Side-chain replacements in a minibinder against ArsC

The target was the arsenate reductase ArsC from Nitrospirota.

Target sequence: MKKILFLCASNATRSQMAEGMARKALADRFEVYSAGIQPIAMHPLAVKIMNEIGIDISGQKSKSINDVPWKEMDMIVTLCGTSSKSLPTLPPTIERLHWPVPDPVTMTSHYGFKSSAEGKQIAFKEVRDMLQKRMEEFVQEHK

Starting binder sequence: MEEVIKKYLERALEIVKKKKNYSEAQVDIMMQYALDALDEELSEEDKKYFEEVRKEMLKIANQ

Predicted structure:
Amino acid sequence: MKKILFLCASNATRSQMAEGMARKALADRFEVYSAGIQPIAMHPLAVKIMNEIGIDISGQKSKSINDVPWKEMDMIVTLCGTSSKSLPTLPPTIERLHWPVPDPVTMTSHYGFKSSAEGKQIAFKEVRDMLQKRMEEFVQEHK
Amino acid sequence: MEEVIKKYLERALEIVKKKKNYSEAQVDIMMQYALDALDEELSEEDKKYFEEVRKEMLKIANQ
């Protein structure tokens, strides 16, 4: 069984959502991991909006890349520029992929929703849907 | 205050305890994530609780 790691800066939003999606879609083919460069506790809105599509990530934990066996991965997927730039040179046995997805926290501030819970949920749902579409493409590519 | 926010703050404290090297700016980001999930303004009692949690995080992070 192959091993895949989803990496973002904090392991608080995007990589947690990607882990949940991949565990549901790829459990028969991949051992799924997520991590961050500097972990921050998983954002409560990530849990909420993932529940809305029937995926319970509430048991997942934020963790540092240094606490996962990243050298044993078959694939590492970076979800932001910070994680892509922070990743050391990988052994040639590890495939490196980049799925650039906006930070839903920053996206909220950019569009003036920063003080509204409803506006923040919209940004999180948009990022979730971007990840879900990319995940569906990945699943088709790895049947 | 909702139980999901209280549980989030407990998990944030656990992360700070494990790594210990969090800046004040990073602690403020963690506190902001709790606020992002709120539908309304914090009561004065809840503001006091949030500040107590923030202070505890900073105390741990400076050890």

All structures and outcomes described here were computed predictions, and none was measured in an experiment.

The first candidate, Y33N, replaced a tyrosine in the binder's second helix that lay against target I40, H43 and V105. Predicted affinity held about steady, and the starting design remained the baseline. Asparagine touched only H43, but binder I5 now met target P44, perhaps offsetting the lost ring.

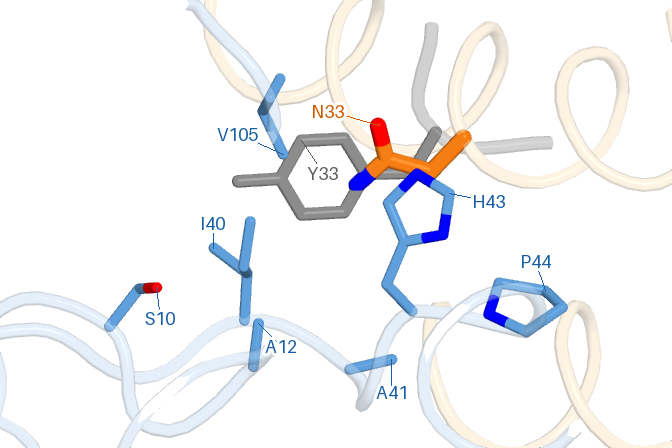
Y33N near target I40, H43 and V105, with the old side chain gray, the new one orange and target residues blue. Only one of the repeated predictions is pictured each time, with dashes for its possible hydrogen bonds; the discussion ignores those that don't recur across predictions.

D36V, in the same helix, removed an aspartate that hydrogen-bonded to target H43 and formed a salt bridge with target K120. It was predicted to be highly detrimental to binding. No reliable complex emerged, probably because valine can make neither polar interaction.

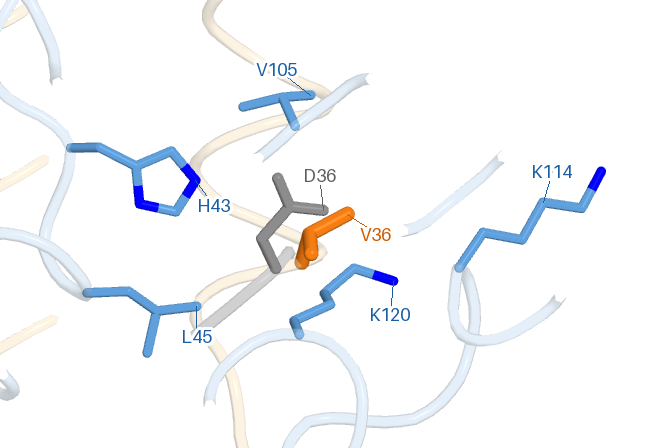
D36V, laid onto the earlier design's pose, near target H43 and K120.

Y22A shortened a loop tyrosine that rested on target Q38 and hydrogen-bonded to the backbone of target P39. Predicted binding went down. Alanine kept no lasting contact, and binder I15, K18 and K19 lost interactions while binder E2 and V4 gained some. The tyrosine may have secured its end of the interface.

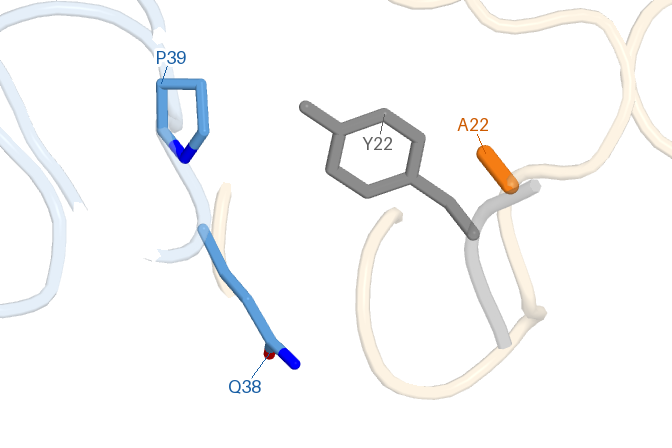
Y22A near target Q38 and P39.

Y8S removed a first-helix ring that covered target A41, M42 and P44. Modelled binding was on par with the baseline, and the replacement was not kept. Serine still touched P44, while binder R11 reached target M42 and binder E14 paired with target K61, so neighbors apparently compensated.

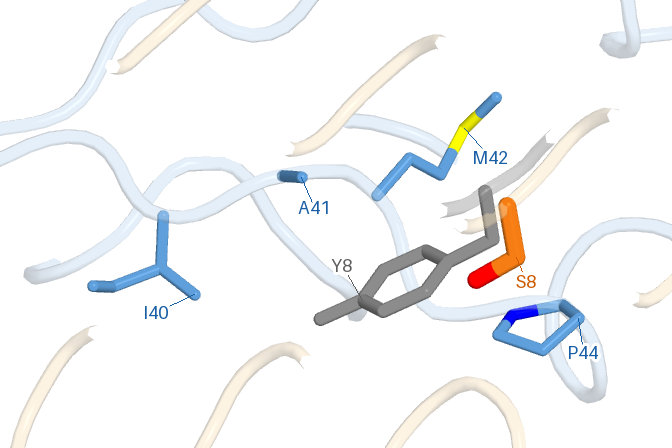
Y8S near target A41, M42 and P44.

K18Y replaced a first-helix lysine that formed a salt bridge with target D67. It made little difference to predicted binding, and the baseline stood. Tyrosine hydrogen-bonded to D67 and the backbone of target S64, which suggested a roughly even trade of polar contacts.

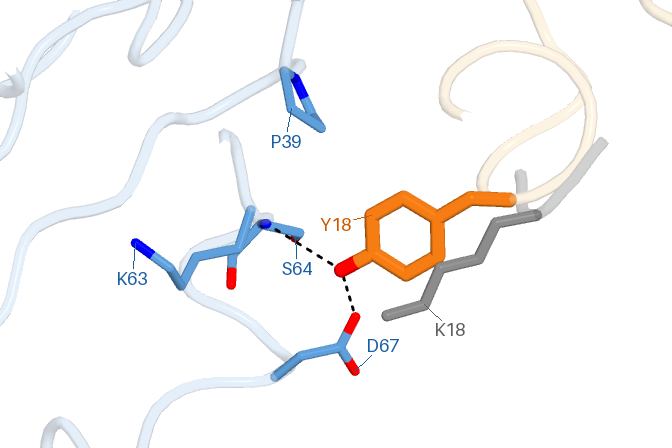
K18Y near target S64 and D67.

D36N turned the aspartate engaging target H43 and K120 into an amide. Under this replacement, predicted affinity fell sharply. The binder's placement became uncertain. Asparagine has nearly the shape of aspartate and can still form hydrogen bonds, so the negative charge was probably what mattered.

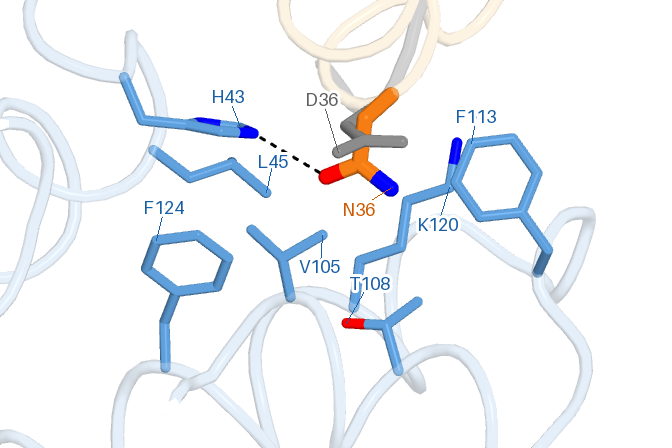
D36N near target H43 and K120.

Y33F+A37S removed the hydroxyl from the ring beside target I40, H43 and V105, and added one to the second-helix alanine touching target P44 and L45. The pair was predicted to be detrimental. No dependable pose was found, and the loss could not be assigned to either replacement.

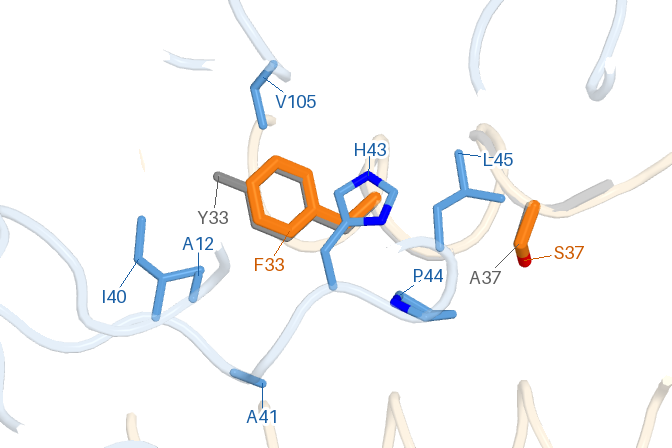
Y33F+A37S near target I40, H43, P44, L45 and V105.

D36I put a branched hydrocarbon in place of the aspartate paired with target H43 and K120. Predicted binding dropped steeply. Again there was no convincing complex, suggesting that added hydrophobic surface could not substitute for the carboxylate.

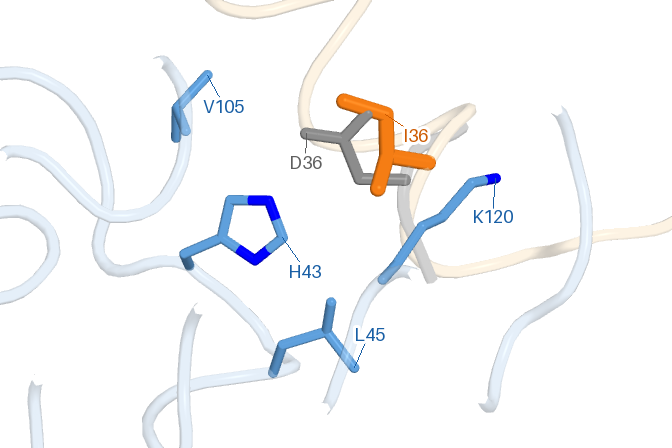
D36I near target H43 and K120.

A12W enlarged a first-helix alanine that only grazed target A41. This candidate's modelled binding was far weaker than the baseline's. It had no trustworthy pose, plausibly because tryptophan needed more room than the site offered.

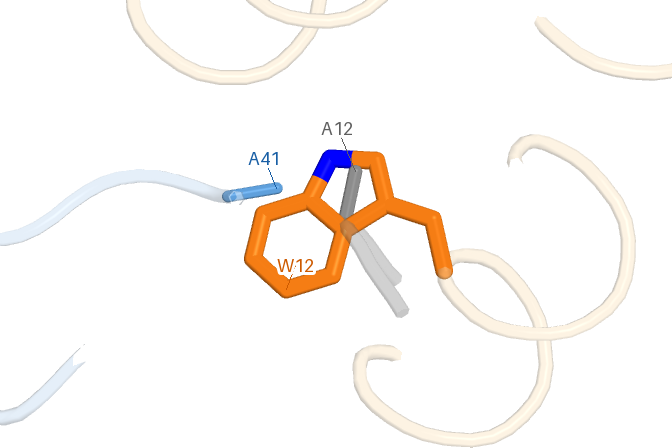
A12W near target A41.

Q26S+Y33S shortened a second-helix glutamine that brushed target Q38, along with the tyrosine against target I40, H43 and V105. The result was a large predicted loss. The binder could not be placed with confidence. Since Y33N had been tolerated, losing the ring was not a sufficient explanation, and the two replacements could not be separated.

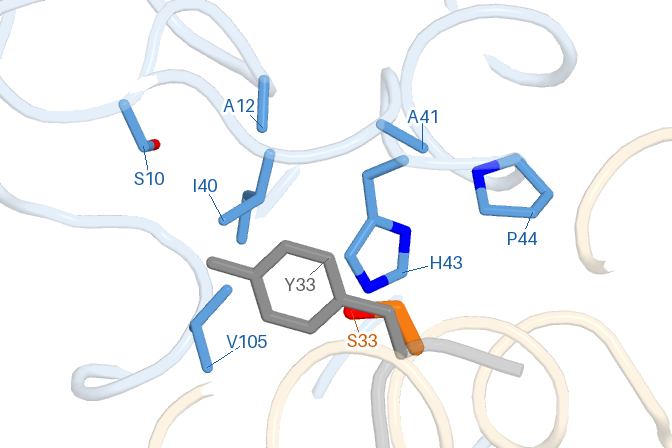
Y33S, from Q26S+Y33S, near target I40, H43 and V105.

D39S changed a binder loop aspartate that made only glancing contact with target A117. Predicted affinity went up, and this candidate became the baseline. Serine had no persistent target contact, and the hydrogen bond from binder K19 to target Q38 disappeared. The contacts did not explain the gain.

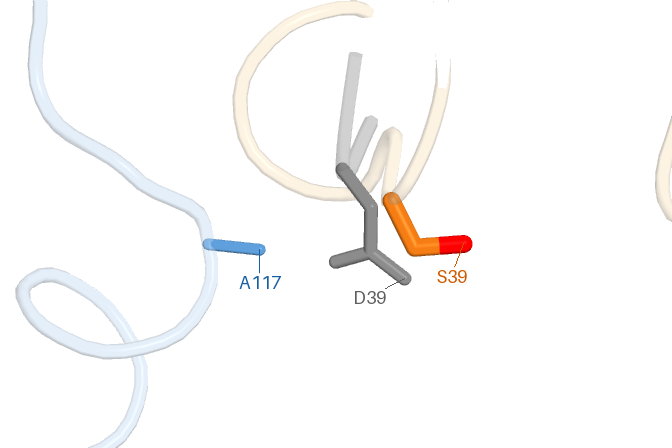
D39S near target A117.

A37L enlarged the alanine nestled against target P44 and L45. Applied to the new baseline, it was predicted to be very harmful to binding. No credible complex formed. Although leucine suits nonpolar neighbors chemically, its bulk probably kept the helix from approaching closely.

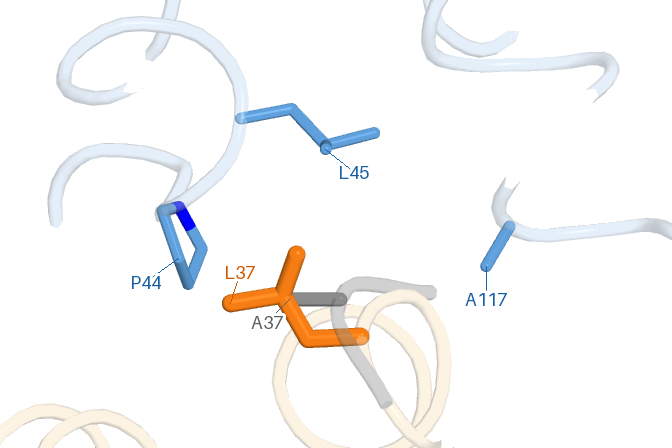
A37L near target P44 and L45.

Y22A, now alongside D39S, again removed the ring contacting target Q38 and the P39 backbone. Predicted binding declined. Alanine held no stable contact, and gains by binder E2 and V4 around target P44, V47 and K48 apparently could not compensate.

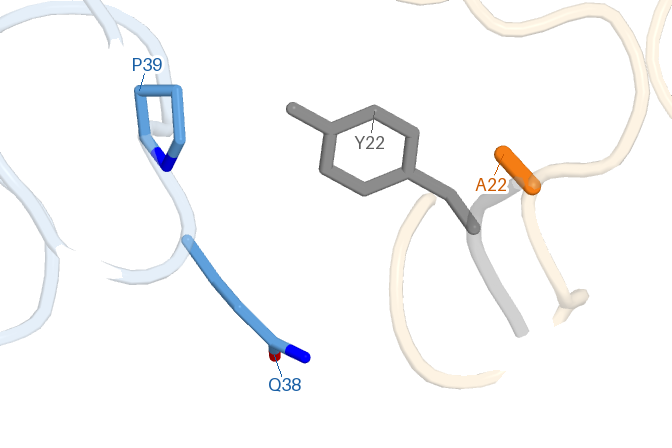
Y22A near target Q38 and P39.

Y33N was also repeated with D39S present, taking the ring away from target I40, H43 and V105. Modelled binding was weaker than the baseline's. Asparagine hydrogen-bonded to H43 but reached neither nonpolar residue, and binder Y22 lost touch with target Q38. Given the earlier neutral result, the ring's value seemed to depend on the surrounding sequence.

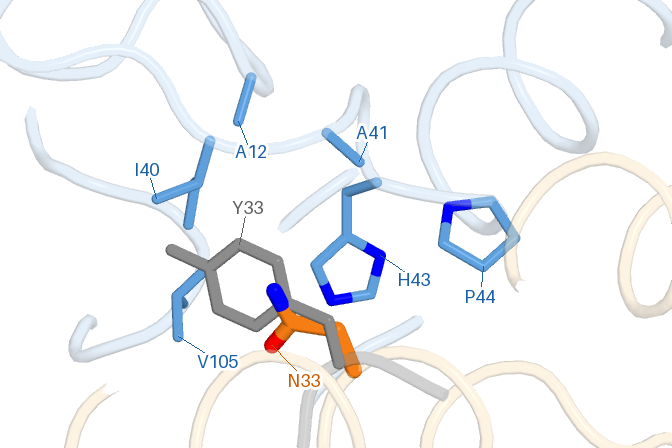
Y33N near target I40, H43 and V105.

R11Q replaced a first-helix arginine that hydrogen-bonded to the backbone of target S58. It brought a predicted gain and was carried forward with D39S. Glutamine only skimmed target A41, S58 and Q60, but binder V4 met target V47, and the backbone of binder A37 hydrogen-bonded to target K48. The shorter, neutral side chain may have let the binder settle differently.

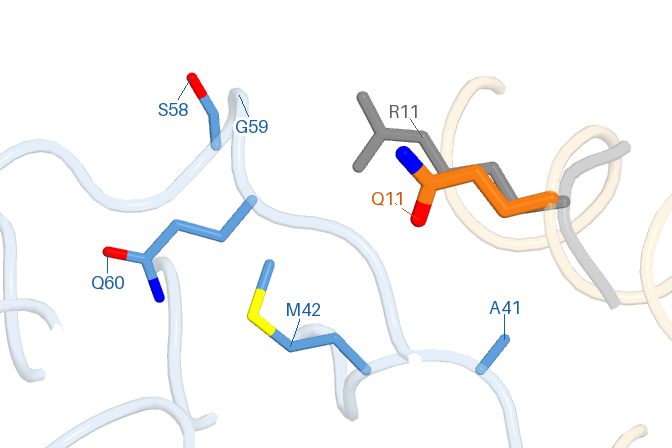
R11Q near target A41, S58 and Q60.

A12D introduced a charge at the alanine that lightly touched target A41. Predicted affinity fell a long way. Aspartate hydrogen-bonded to the A41 backbone, yet binder V4 lost target V47, and binder A37 lost target L45 and K48. As with tryptophan, a larger side chain probably disturbed the fit, here perhaps with the added cost of burying a charge.

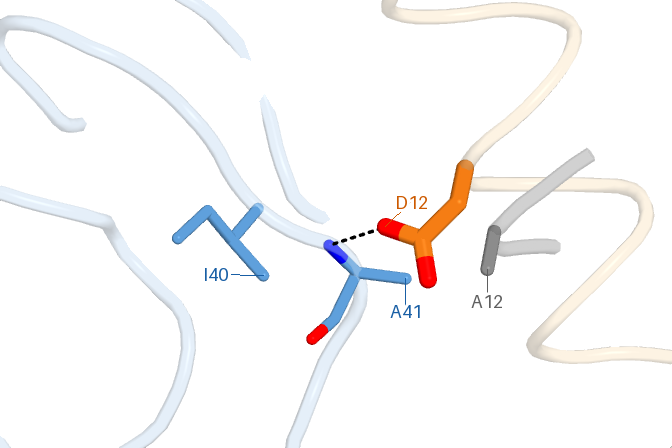
A12D near target I40 and A41.

Y8S, now combined with R11Q and D39S, again removed the tyrosine over target A41, M42 and P44. It was predicted to be beneficial and joined the baseline. Serine retained P44 and hydrogen-bonded to the M42 backbone, while binder Q11 bonded to the backbones of target M42 and S62. Removing the ring may have opened room for glutamine, which would explain why Y8S had been neutral beside arginine.

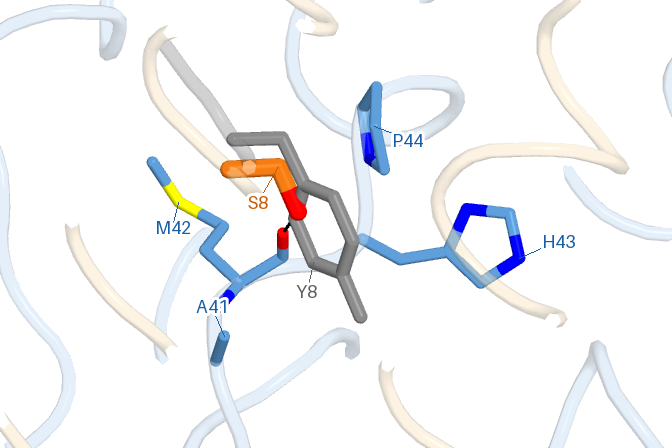
Y8S near target A41, M42 and P44.

I15L+A37G reshaped a first-helix side chain touching target I40 and A41, and trimmed the alanine that met target P44 and L45 and bonded to target K48 through its backbone. Predicted binding rose, and both replacements were kept. Leucine additionally reached target P39 and S62, while glycine retained only the K48 bond. Binder I5 met target P44, and binder S39 hydrogen-bonded to K48. Broader packing or a closer approach could have helped, but neither replacement was tested alone.

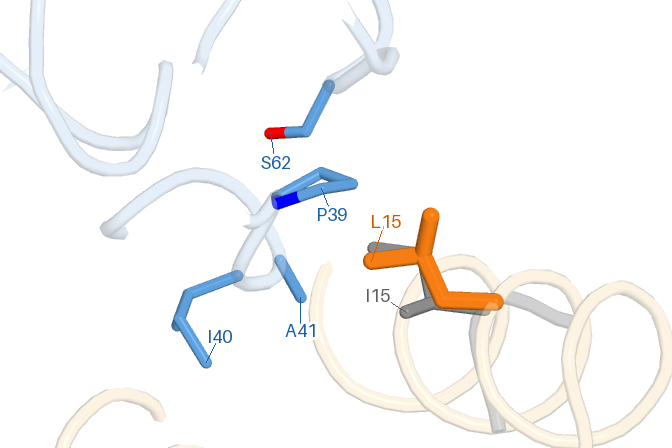
I15L, from I15L+A37G, near target P39, I40, A41 and S62.

The best design overall carried Y8S+R11Q+I15L+A37G+D39S. It was predicted to bind far better than the starting design, with a confidently modelled interface.

Final binder sequence: MEEVIKKSLEQALELVKKKKNYSEAQVDIMMQYALDGLSEELSEEDKKYFEEVRKEMLKIANQ

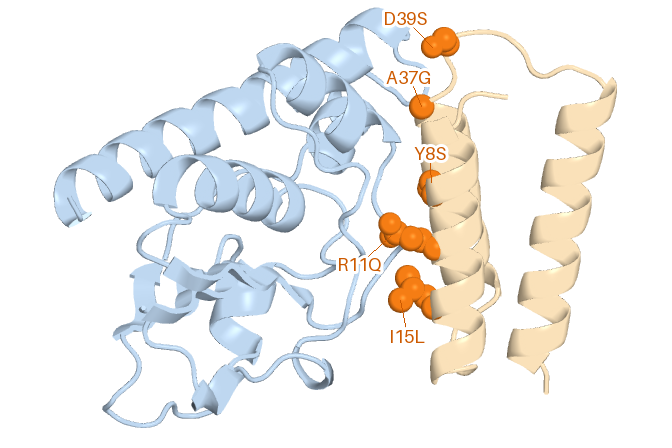
The whole final complex, with the target pale blue, the binder pale orange and side chains differing from the start as orange spheres.

The predictions favored, most clearly, an aspartate at binder position 36 facing target H43 and K120, where valine, isoleucine and even asparagine were costly. They also favored tyrosine at binder position 22, bonding to the target P39 backbone, and, depending on context, at position 33 over target I40, H43 and V105. Nonpolar binder residues V4, I5, L15 and M30 covered target P39, I40, A41, P44 and V47.

Along the first helix, the predictions preferred serine at position 8 together with glutamine at 11, neutral side chains able to hydrogen-bond to the target's backbone. Binder E2, E14 and K18 paired with target K48, K61 and D67, although tyrosine served about as well at 18. Serine was preferred to aspartate at binder position 39. Binder positions 12 and 37 appeared to need small residues, with alanine at 12 and alanine or, alongside L15, glycine at 37. The changes to avoid were added bulk at either site, an aspartate at 12, loss of the tyrosine at 22 and, above all, loss of the negative charge at 36.